# Binding to molybdenum cofactor biosynthesis protein MoaD from Halorhodospira halochloris

Target sequence: MSTTKEHIAVYIEFFGAFREYGTGVELSLESGCRAEQVKLALESTIGSGAANLLTHSVLADEEQILGPDWQLDKPAHLAILPPVSGG

Starting antibody, heavy and light variable chains, each numbered sequentially: VH: QVQLVQSGGEVKKPGASVKVSCKASGYTSTDTTISWVRQAPGQGLEWMGWIIPKVGTTKYAQKVQGRVSMTIDTHTSTANMELRSLRSDDTAVYYCAKKVSDGDSDSEDEHMYVWGQGTTVTVSS VL: DVVMTQSPLSLPVTLGQPASISCRSSQSFLFRDGDTYLSWFQQRPGQSPRRLIYKLDKRFSGVPDRFSGSGSGTDFTLKISRVEAEDVGVYYCMQRYRSLRTFGGGTKVEIK

Computed backbone of the complex, before any changes:
Amino acid sequence: MSTTKEHIAVYIEFFGAFREYGTGVELSLESGCRAEQVKLALESTIGSGAANLLTHSVLADEEQILGPDWQLDKPAHLAILPPVSGG
Amino acid sequence: QVQLVQSGGEVKKPGASVKVSCKASGYTSTDTTISWVRQAPGQGLEWMGWIIPKVGTTKYAQKVQGRVSMTIDTHTSTANMELRSLRSDDTAVYYCAKKVSDGDSDSEDEHMYVWGQGTTVTVSS
Amino acid sequence: DVVMTQSPLSLPVTLGQPASISCRSSQSFLFRDGDTYLSWFQQRPGQSPRRLIYKLDKRFSGVPDRFSGSGSGTDFTLKISRVEAEDVGVYYCMQRYRSLRTFGGGTKVEIK
Repeated sequence: MSTTKEHIAVYIEFFGAFREYGTGVELSLESGCRAEQVKLALESTIGSGAANLLTHSVLADEEQILGPDWQLDKPAHLAILPPVSGG
Repeated sequence: QVQLVQSGGEVKKPGASVKVSCKASGYTSTDTTISWVRQAPGQGLEWMGWIIPKVGTTKYAQKVQGRVSMTIDTHTSTANMELRSLRSDDTAVYYCAKKVSDGDSDSEDEHMYVWGQGTTVTVSS
Repeated sequence: DVVMTQSPLSLPVTLGQPASISCRSSQSFLFRDGDTYLSWFQQRPGQSPRRLIYKLDKRFSGVPDRFSGSGSGTDFTLKISRVEAEDVGVYYCMQRYRSLRTFGGGTKVEIK
């Protein structure tokens, strides 16, 4: 059995406050990454100034917010959704 | 079986605003989108936007950007779509639609898209 | 913006015969993930629409197996292998690309 993990392309579309960092970004991440690991990689890419915003933000796919059991197993298009102010 | 129940039809004058509500008859996940789609008389479907109830994040179609607001009342689990500065070409049936799941399964085969009954908005002088 | 063009606009069909509806997009939707986010909807007369097909070729629960989707690049097809009376209505393709959605103009299926 191979223990070498492949890297998978993930595009992350930016919403709300994240638009200060552009429209989106493509990341290359290890197979098996969970949503929290994707958020950490995003922080590394856009800068530590986004750490607090990312803590309060969620990742979603084309239909729904990613659940706790989600794992990166194929190329993906995701959205990073900050909380809506006033809420 | 979950149903989406929309508010009743309305007649409005140009320049007014309209608010259409959409409420599920039972539990639905706040993690999945609610989409709003309209259909002018004799015409096809036009996507207006979506909202994710849990976080309140929205995306609007460019044609209605700036005139539309989509919100969720979390206490009543009611989605609202407000369209402002109405024009005669906003006359349409307005639908809400939502992905509904009855369990913890992530299977696409188990998820059903449910549409509301539609709300007729007529804009005339 | 993506434009979705359907053909034909009207499709008279004979009961029991196959029917085919085309949908063409103005832009290619091939993602790096290999998925094509194209759906097909049916709207029977006087009813709200319902989704038949998602992700190009996957049927929702309760959709008869006589409905099938296919295609690649910018060209997509919905097929009905044996048309039944209940299949009368307007059919729409919809492309989901990132956070945006665009419907085609519709194809009216009617019994001749």

Every structure and every binding outcome described here is a computer prediction, not a laboratory measurement.

## 1. Heavy Tyr113 and light Arg96

Heavy Tyr113 hydrogen bonds to the target's Glu63 and rests against it. Light Arg96 touches target Glu62 and forms a salt bridge with Glu63. With respect to the target, does the mutant with aspartate in place of heavy Tyr113 and glutamate in place of light Arg96 bind more tightly than the starting design?

Result: No; predicted binding is weaker, and the starting design stays the best so far. Neither new residue is placed confidently, so there are no contacts to read. Both substitutions bring negative charge towards target glutamates, so repulsion is a likely reason, though the two effects can't be separated.

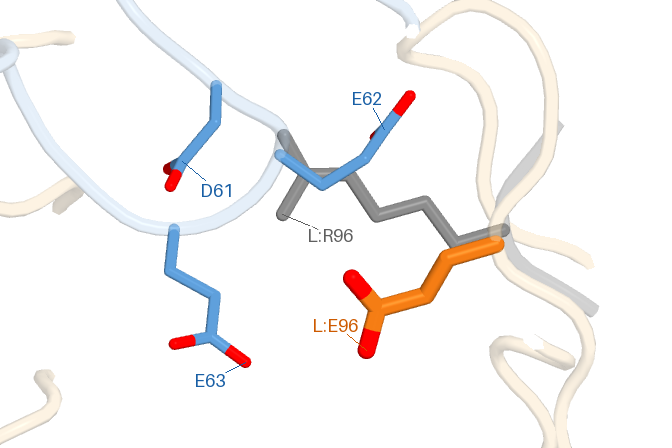
Light Arg96 (gray) and its glutamate replacement (orange), with target residues Asp61, Glu62 and Glu63 in blue. Throughout, dashed lines are the polar contacts of just the one model drawn; the text goes by what most predictions agree on, which may be fewer bonds.

## 2. Heavy Lys99

Heavy Lys99 lies against target Glu63 and hydrogen bonds to target Gln64. Is glutamate in place of heavy Lys99 deleterious to binding of the target?

Result: Yes, it is predicted to be deleterious, and the substitution is dropped. The model gives no reliable position for the new side chain. The substitution reverses the charge beside an acidic target residue, which probably accounts for at least part of the loss.

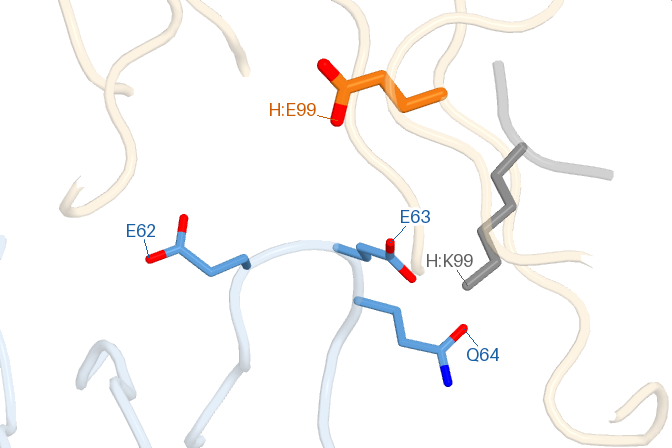
Glutamate in place of heavy Lys99, near target residues Glu62, Glu63 and Gln64.

## 3. Light Arg96

In the best design so far, still the starting one, light Arg96 touches target Glu62 and has a salt bridge with target Glu63. Tell me whether glycine in place of light Arg96 affects how the binder binds the target.

Result: It doesn't appear to; predicted binding is about the same, and the substitution is not kept. Glycine makes only slight contact with Glu62. Heavy Tyr113 no longer rests against Glu63, and light Ser99 loses its backbone hydrogen bond to target Glu13. The arginine's salt bridge therefore seems to add little overall.

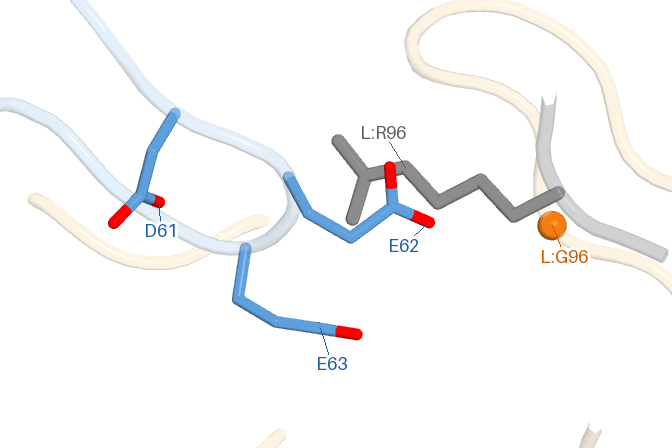
Glycine in place of light Arg96, with target residues Asp61, Glu62 and Glu63.

## 4. Heavy Ser101 and light Tyr37

Heavy Ser101 has no lasting contact with the target, while light Tyr37 lies against target Glu62. I only have budget for variants that improve binding. Does the mutant with tyrosine in place of heavy Ser101 and serine in place of light Tyr37 qualify?

Result: It qualifies; predicted binding goes up, and both substitutions are carried forward. Neither new residue holds a steady contact of its own. Light Phe31 now packs against target Pro75, but light Asp35 loses its salt bridge with target Lys74. These contacts don't explain the gain, nor show which substitution brings it.

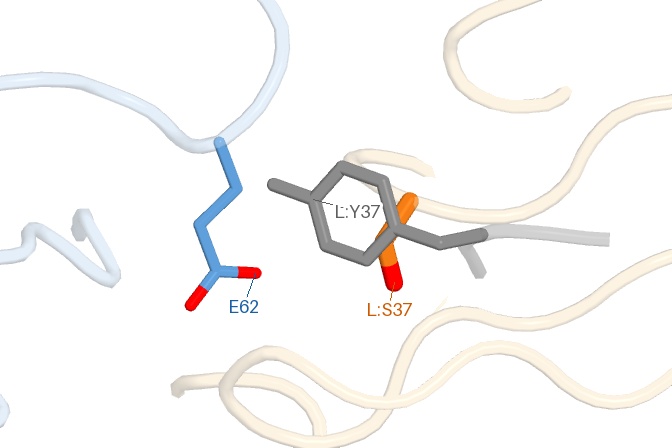
Serine in place of light Tyr37, beside target residue Glu62.

## 5. Heavy Val55 and heavy Tyr113

In the new best design, heavy Val55 packs against target Leu81, and heavy Tyr113 both touches and hydrogen bonds to target Glu63. Does the mutant with isoleucine in place of heavy Val55 and valine in place of heavy Tyr113 bind more tightly than that design?

Result: No, weaker binding is predicted, and neither substitution is kept. Isoleucine still packs on Leu81, but Val113 has no steady contact. Heavy Lys99 gains a salt bridge with Glu63, while light Phe31 leaves Pro75. Valine's side chain cannot hydrogen bond to Glu63, a plausible cost, though the substitutions were made together.

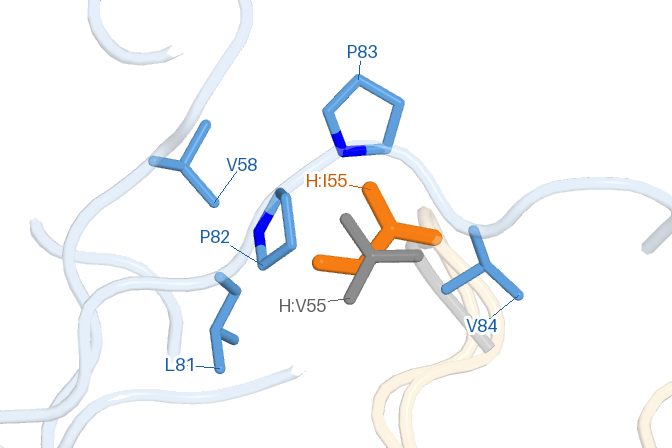
Isoleucine in place of heavy Val55, near target residues Val58, Leu81, Pro82, Pro83 and Val84.

## 6. Heavy Val55 and light Arg98

Heavy Val55 packs on target Leu81. Light Arg98 packs on target Tyr11 and His77 and hydrogen bonds to Tyr11. Is the pairing of methionine in place of heavy Val55 with leucine in place of light Arg98 deleterious to binding?

Result: No, it is predicted to be neutral, and the best design so far is unchanged. Methionine reaches target Val58, Ile65 and Leu81, and heavy Ile52 also meets Leu81. Leucine keeps the packing but not the hydrogen bond, and light Ser99 loses its backbone hydrogen bond to Glu13. Gains and losses may offset each other.

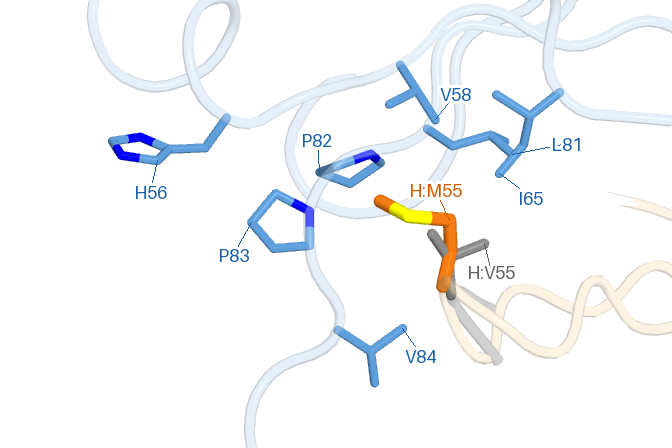
Methionine in place of heavy Val55, with target residues His56, Val58, Ile65, Leu81, Pro82, Pro83 and Val84.

## 7. Light Arg101

The side chain of light Arg101 hydrogen bonds to the backbone of target Glu62. Tell me whether valine in place of light Arg101 affects how the binder binds the target.

Result: It seems to: binding is predicted to weaken, so arginine stays. Valine has no steady contact. Heavy Lys99 and heavy Tyr113 both lose their packing on target Glu63, and light Arg32 loses its salt bridge with target Glu26. Losing a positive charge near acidic target residues probably contributes.

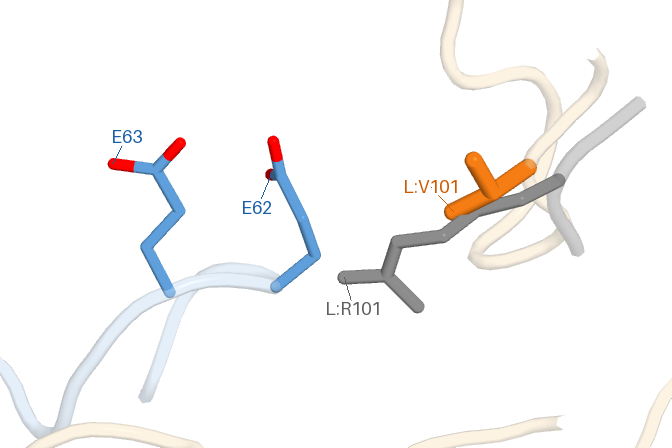
Valine in place of light Arg101, with target residues Glu62 and Glu63.

## 8. Heavy Thr57

Heavy Thr57 packs on target Phe15 and Leu81. In the starting model it also hydrogen bonds to the backbone of target Pro82. If I can only afford variants that improve binding, does valine in place of heavy Thr57 qualify?

Result: It doesn't; predicted binding drops sharply, and threonine is retained. The new residue has no trustworthy placement. Valine is similar in size but lacks threonine's hydroxyl, so lost polarity may matter here. The contacts alone don't explain so large a drop.

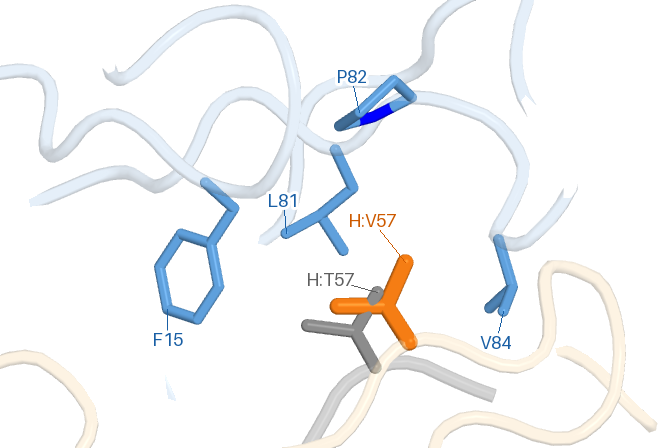
Valine in place of heavy Thr57, near target residues Phe15, Leu81, Pro82 and Val84.

## 9. Heavy Lys54 and light Arg98

Heavy Lys54 packs on target Ile65. Light Arg98 packs on target Tyr11 and His77, with a hydrogen bond to Tyr11. Does the mutant with tyrosine at both positions, in place of heavy Lys54 and light Arg98, bind more tightly than the best design so far?

Result: No; the prediction is weaker binding, and both original residues remain. Each tyrosine keeps its predecessor's packing, but the hydrogen bond from position 98 to Tyr11 is gone, as is the one from heavy Tyr113 to target Glu63. The lost polar contacts may contribute, but the two substitutions' shares are unknown.

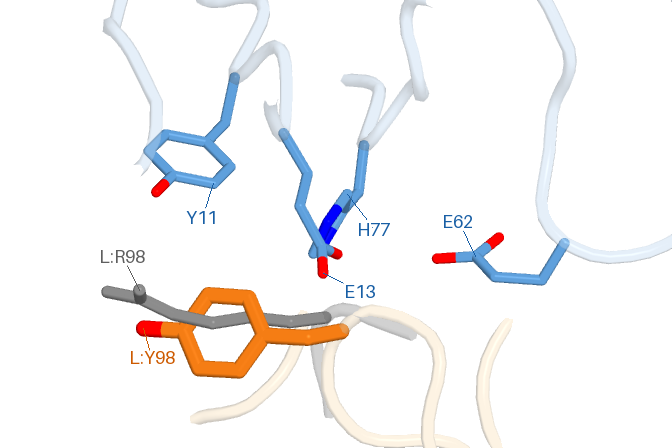
Tyrosine in place of light Arg98, with target residues Tyr11, Glu13, Glu62 and His77.

## 10. Heavy Lys54 and light Arg98

The same two residues are in place, with Lys54 against target Ile65 and Arg98 at target Tyr11 and His77. Is the combination of tryptophan in place of heavy Lys54 and glutamine in place of light Arg98 deleterious?

Result: Yes, strongly so by prediction, and the best design so far stands. Neither new side chain can be located with confidence, so the contacts offer no explanation. The loss belongs to the pair and can't be assigned to either substitution.

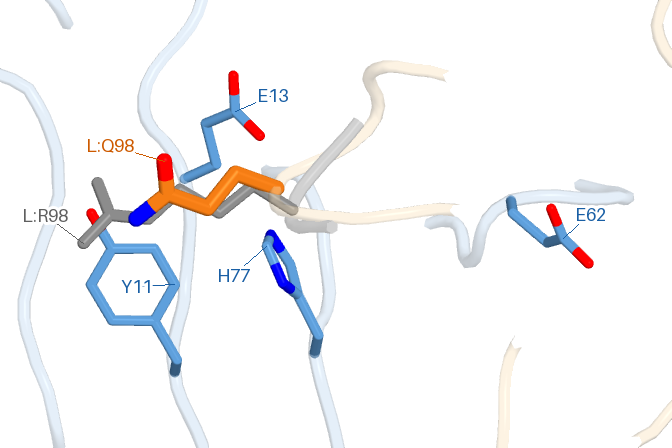
Glutamine in place of light Arg98, with target residues Tyr11, Glu13, Glu62 and His77.

## 11. Heavy Asp31 and heavy Thr58

Heavy Asp31 pairs backbone to backbone with target Ile65 and packs on it. Heavy Thr58 makes only slight contact with target Phe15. Tell me whether phenylalanine in place of heavy Asp31, together with tyrosine in place of heavy Thr58, affects binding.

Result: It seems to: predicted binding weakens greatly, and neither substitution is adopted. The model is unsure where both new residues sit. Each swaps a small side chain for a large aromatic one, so crowding is possible, but the pair leaves the cause unresolved.

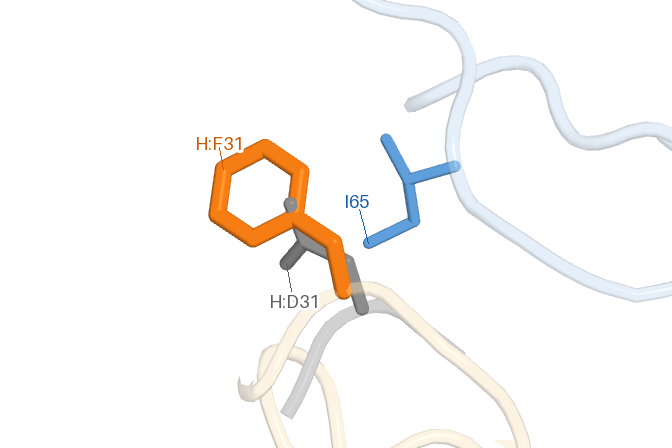
Phenylalanine in place of heavy Asp31, beside target residue Ile65.

## 12. Light Arg101

Light Arg101 is still hydrogen bonded through its side chain to the backbone of target Glu62. My budget covers only variants that improve binding. Does phenylalanine in place of light Arg101 qualify?

Result: It doesn't; binding is predicted to go down, and arginine is kept. Phenylalanine packs on Glu62, and heavy Lys99 gains a salt bridge with target Glu63. However, light Arg98 loses its contacts with target Tyr11, and light Ser99 its backbone hydrogen bond to target Glu13. An uncharged, nonpolar ring is probably a poor substitute for arginine beside glutamates.

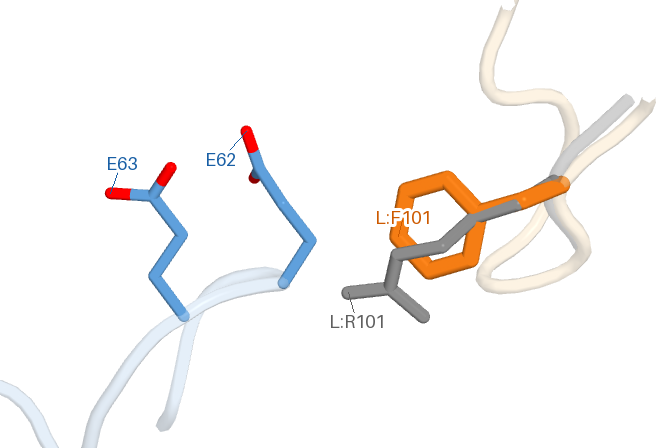
Phenylalanine in place of light Arg101, with target residues Glu62 and Glu63.

## 13. Light Arg101

The arginine's side-chain hydrogen bond to the backbone of target Glu62 is again the contact at stake. Does the mutant with tyrosine in place of light Arg101 bind more tightly than the best design so far?

Result: No; weaker binding is predicted, and the substitution is set aside. Tyrosine keeps a hydrogen bond to the Glu62 backbone and packs on that residue. Yet heavy Tyr113 loses its contacts with target Glu63, and light Arg98 its hydrogen bond to target Tyr11. Keeping the local bond is not enough; the missing positive charge may matter.

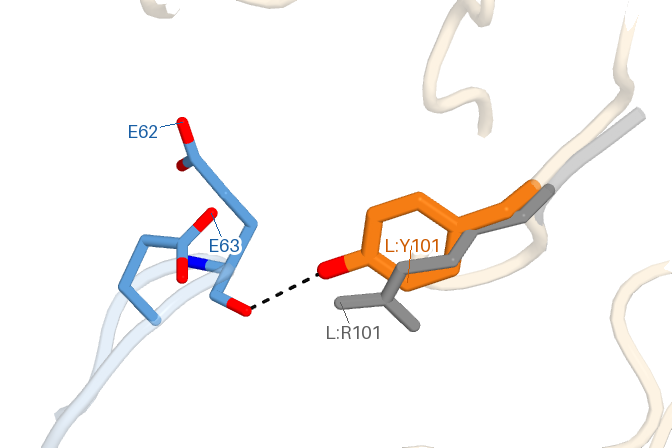
Tyrosine in place of light Arg101, with target residues Glu62 and Glu63.

## 14. Heavy Asp31

Heavy Asp31 packs on target Ile65 and shares a backbone-to-backbone hydrogen bond with it. Is serine in place of heavy Asp31 deleterious to binding?

Result: No; it is predicted to be advantageous, and serine is carried forward. It keeps both contacts with Ile65. Heavy Gly103 gains a backbone hydrogen bond to target Gln64, while heavy Lys99 loses packing on target Glu63 and light Phe31 leaves target Pro75. Removing a negative charge near an acidic stretch of the target is a likely benefit.

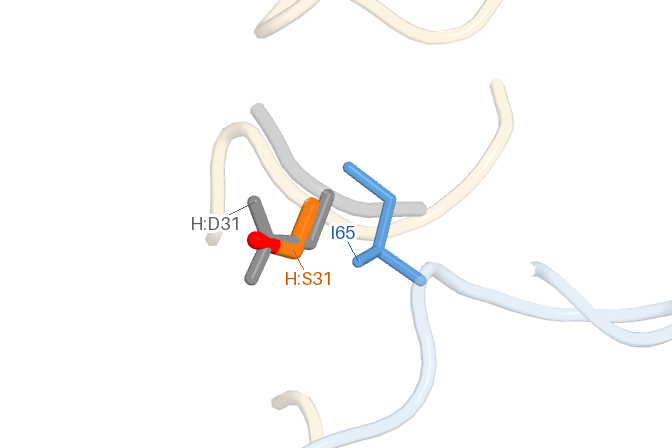
Serine in place of heavy Asp31, beside target residue Ile65.

## 15. Heavy Thr33

In the best design so far, now with heavy Ser31, heavy Thr33 packs on target Glu63 and pairs with it backbone to backbone. Tell me whether arginine in place of heavy Thr33 affects how the binder binds the target.

Result: It seems to: predicted binding weakens, and threonine stays. Arginine's side chain hydrogen bonds to the backbone of target Asp61 and Glu62 and packs on Glu62. Heavy Tyr101 gains a hydrogen bond to target Gln64, and light Asp35 a salt bridge with target Lys74. But heavy Thr32, Lys99 and Gly103 all lose contacts with Gln64, which may outweigh these gains.

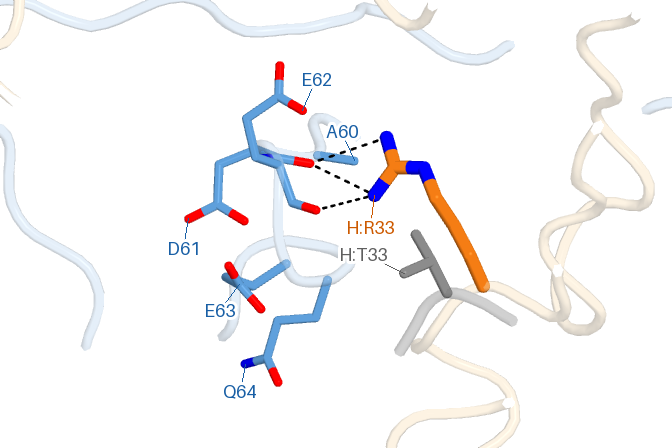
Arginine in place of heavy Thr33, near target residues Ala60, Asp61, Glu62, Glu63 and Gln64.

## 16. Heavy Glu108

Heavy Glu108 has no steady contact with the target. With budget only for improvements in binding, does arginine in place of heavy Glu108 qualify?

Result: It doesn't; binding is predicted to fall, and glutamate remains. Arginine makes no steady contact either. Heavy Lys99 gains packing on target Glu63 and heavy Tyr101 a hydrogen bond to target Gln64, while heavy Gly103 loses its backbone hydrogen bond to Gln64. These changes don't explain the result.

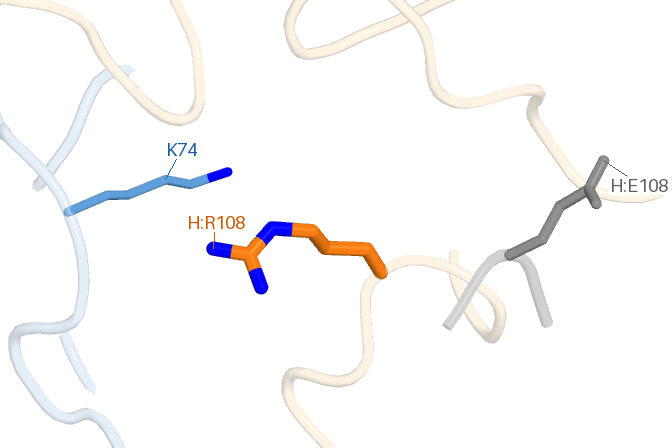
Arginine in place of heavy Glu108, near target residue Lys74, with the old binder laid onto the new pose.

## 17. Light Arg96

In the current best design, light Arg96 packs on target Asp61 and Glu62, forms a salt bridge with Glu62, and hydrogen bonds through its side chain to the backbone of target His77. Does the mutant with valine in place of light Arg96 bind more tightly?

Result: Yes, tighter binding is predicted, and valine is carried forward. It makes only slight contact with Glu62. Nearby, light Phe31 packs on target Pro75, and light Asp35 packs on target Lys74 and forms a salt bridge with it. These neighbouring gains may compensate for the arginine's lost contacts.

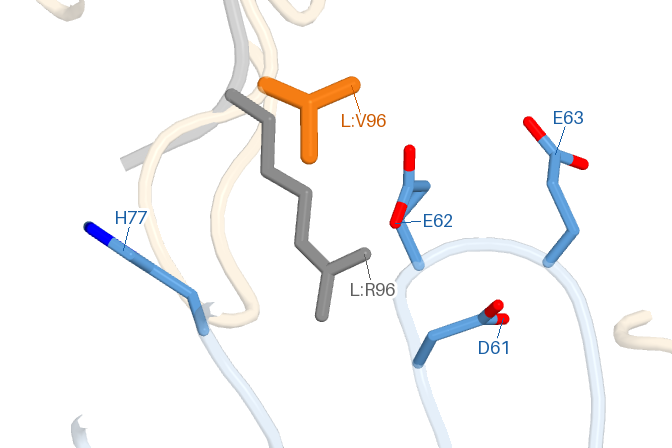
Valine in place of light Arg96, with target residues Asp61, Glu62, Glu63 and His77.

## 18. Heavy Thr33

Heavy Thr33 again packs on target Glu63 and pairs with its backbone, now in the design carrying light Val96. Is arginine in place of heavy Thr33 deleterious in this setting?

Result: No, the prediction is neutral, and threonine is kept. Arginine again hydrogen bonds to the backbone of target Asp61 and Glu62 and packs on Glu62. Heavy Thr32 loses packing on target Gln64, and light Ser99 loses packing on target Phe15. Heavy Lys99 keeps its hydrogen bond to Gln64 this time, which may soften the cost.

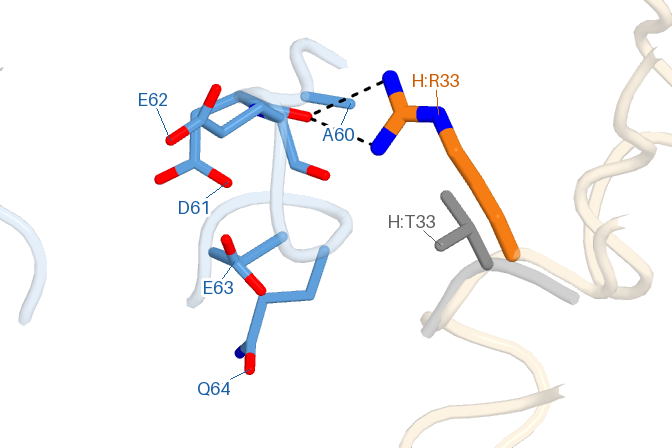
Arginine in place of heavy Thr33 in the light Val96 design, with target residues Ala60, Asp61, Glu62, Glu63 and Gln64.

## The best design overall

The best design is the mutant from trial 17. It carries tyrosine in place of heavy Ser101, serine in place of light Tyr37, serine in place of heavy Asp31, and valine in place of light Arg96. It is predicted to bind far better than the starting design.

Final design: VH: QVQLVQSGGEVKKPGASVKVSCKASGYTSTSTTISWVRQAPGQGLEWMGWIIPKVGTTKYAQKVQGRVSMTIDTHTSTANMELRSLRSDDTAVYYCAKKVYDGDSDSEDEHMYVWGQGTTVTVSS VL: DVVMTQSPLSLPVTLGQPASISCRSSQSFLFRDGDTSLSWFQQRPGQSPRRLIYKLDKRFSGVPDRFSGSGSGTDFTLKISRVEAEDVGVYYCMQVYRSLRTFGGGTKVEIK

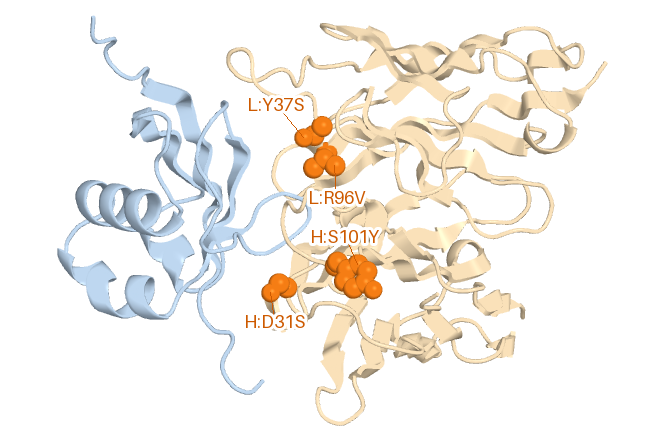
The whole final complex, with the target in pale blue, the binder in pale orange, and the side chains that differ from the start as orange spheres.

## What this target wants from a binder

The predictions favor a binder that matches an acidic surface interspersed with nonpolar patches. Light Arg101 is the clearest case: valine, phenylalanine and tyrosine, each tried alone, all weaken predicted binding. A positively charged side chain that can also hydrogen bond suits the Glu62 region. Heavy Lys99 likewise favors positive charge over negative.

Heavy Thr57, against target Phe15 and Leu81, appears to need a small side chain with a hydroxyl, since valine is much worse. Heavy position 31, at target Ile65, favors small, uncharged serine. Phenylalanine there fails badly, but only alongside a second substitution.

Light position 96 does not need its arginine: glycine is neutral and valine helps, though in different backgrounds. Glutamate appears only in a losing pair. Heavy Thr33 is best left alone, as arginine ranges from harmful to neutral.

Other lessons are less certain. Keeping heavy Tyr113, heavy Lys54 and light Arg98 is the cautious choice, because most mutants changing them lose, always in pairs. Heavy Val55 tolerates methionine in one neutral pair. The gain from heavy Tyr101 and light Ser37 is likewise shared.

In the final model, heavy Trp50 packs on target Phe15, heavy Lys59 pairs with Glu13, light Arg32 with Glu26, light Arg51 with Glu63, and light Asp35 with Lys74. These contacts look worth preserving, though none was tested by substitution. Above all, avoid placing acidic side chains near the target's glutamates, and be wary of large aromatic replacements at heavy positions 31 and 54.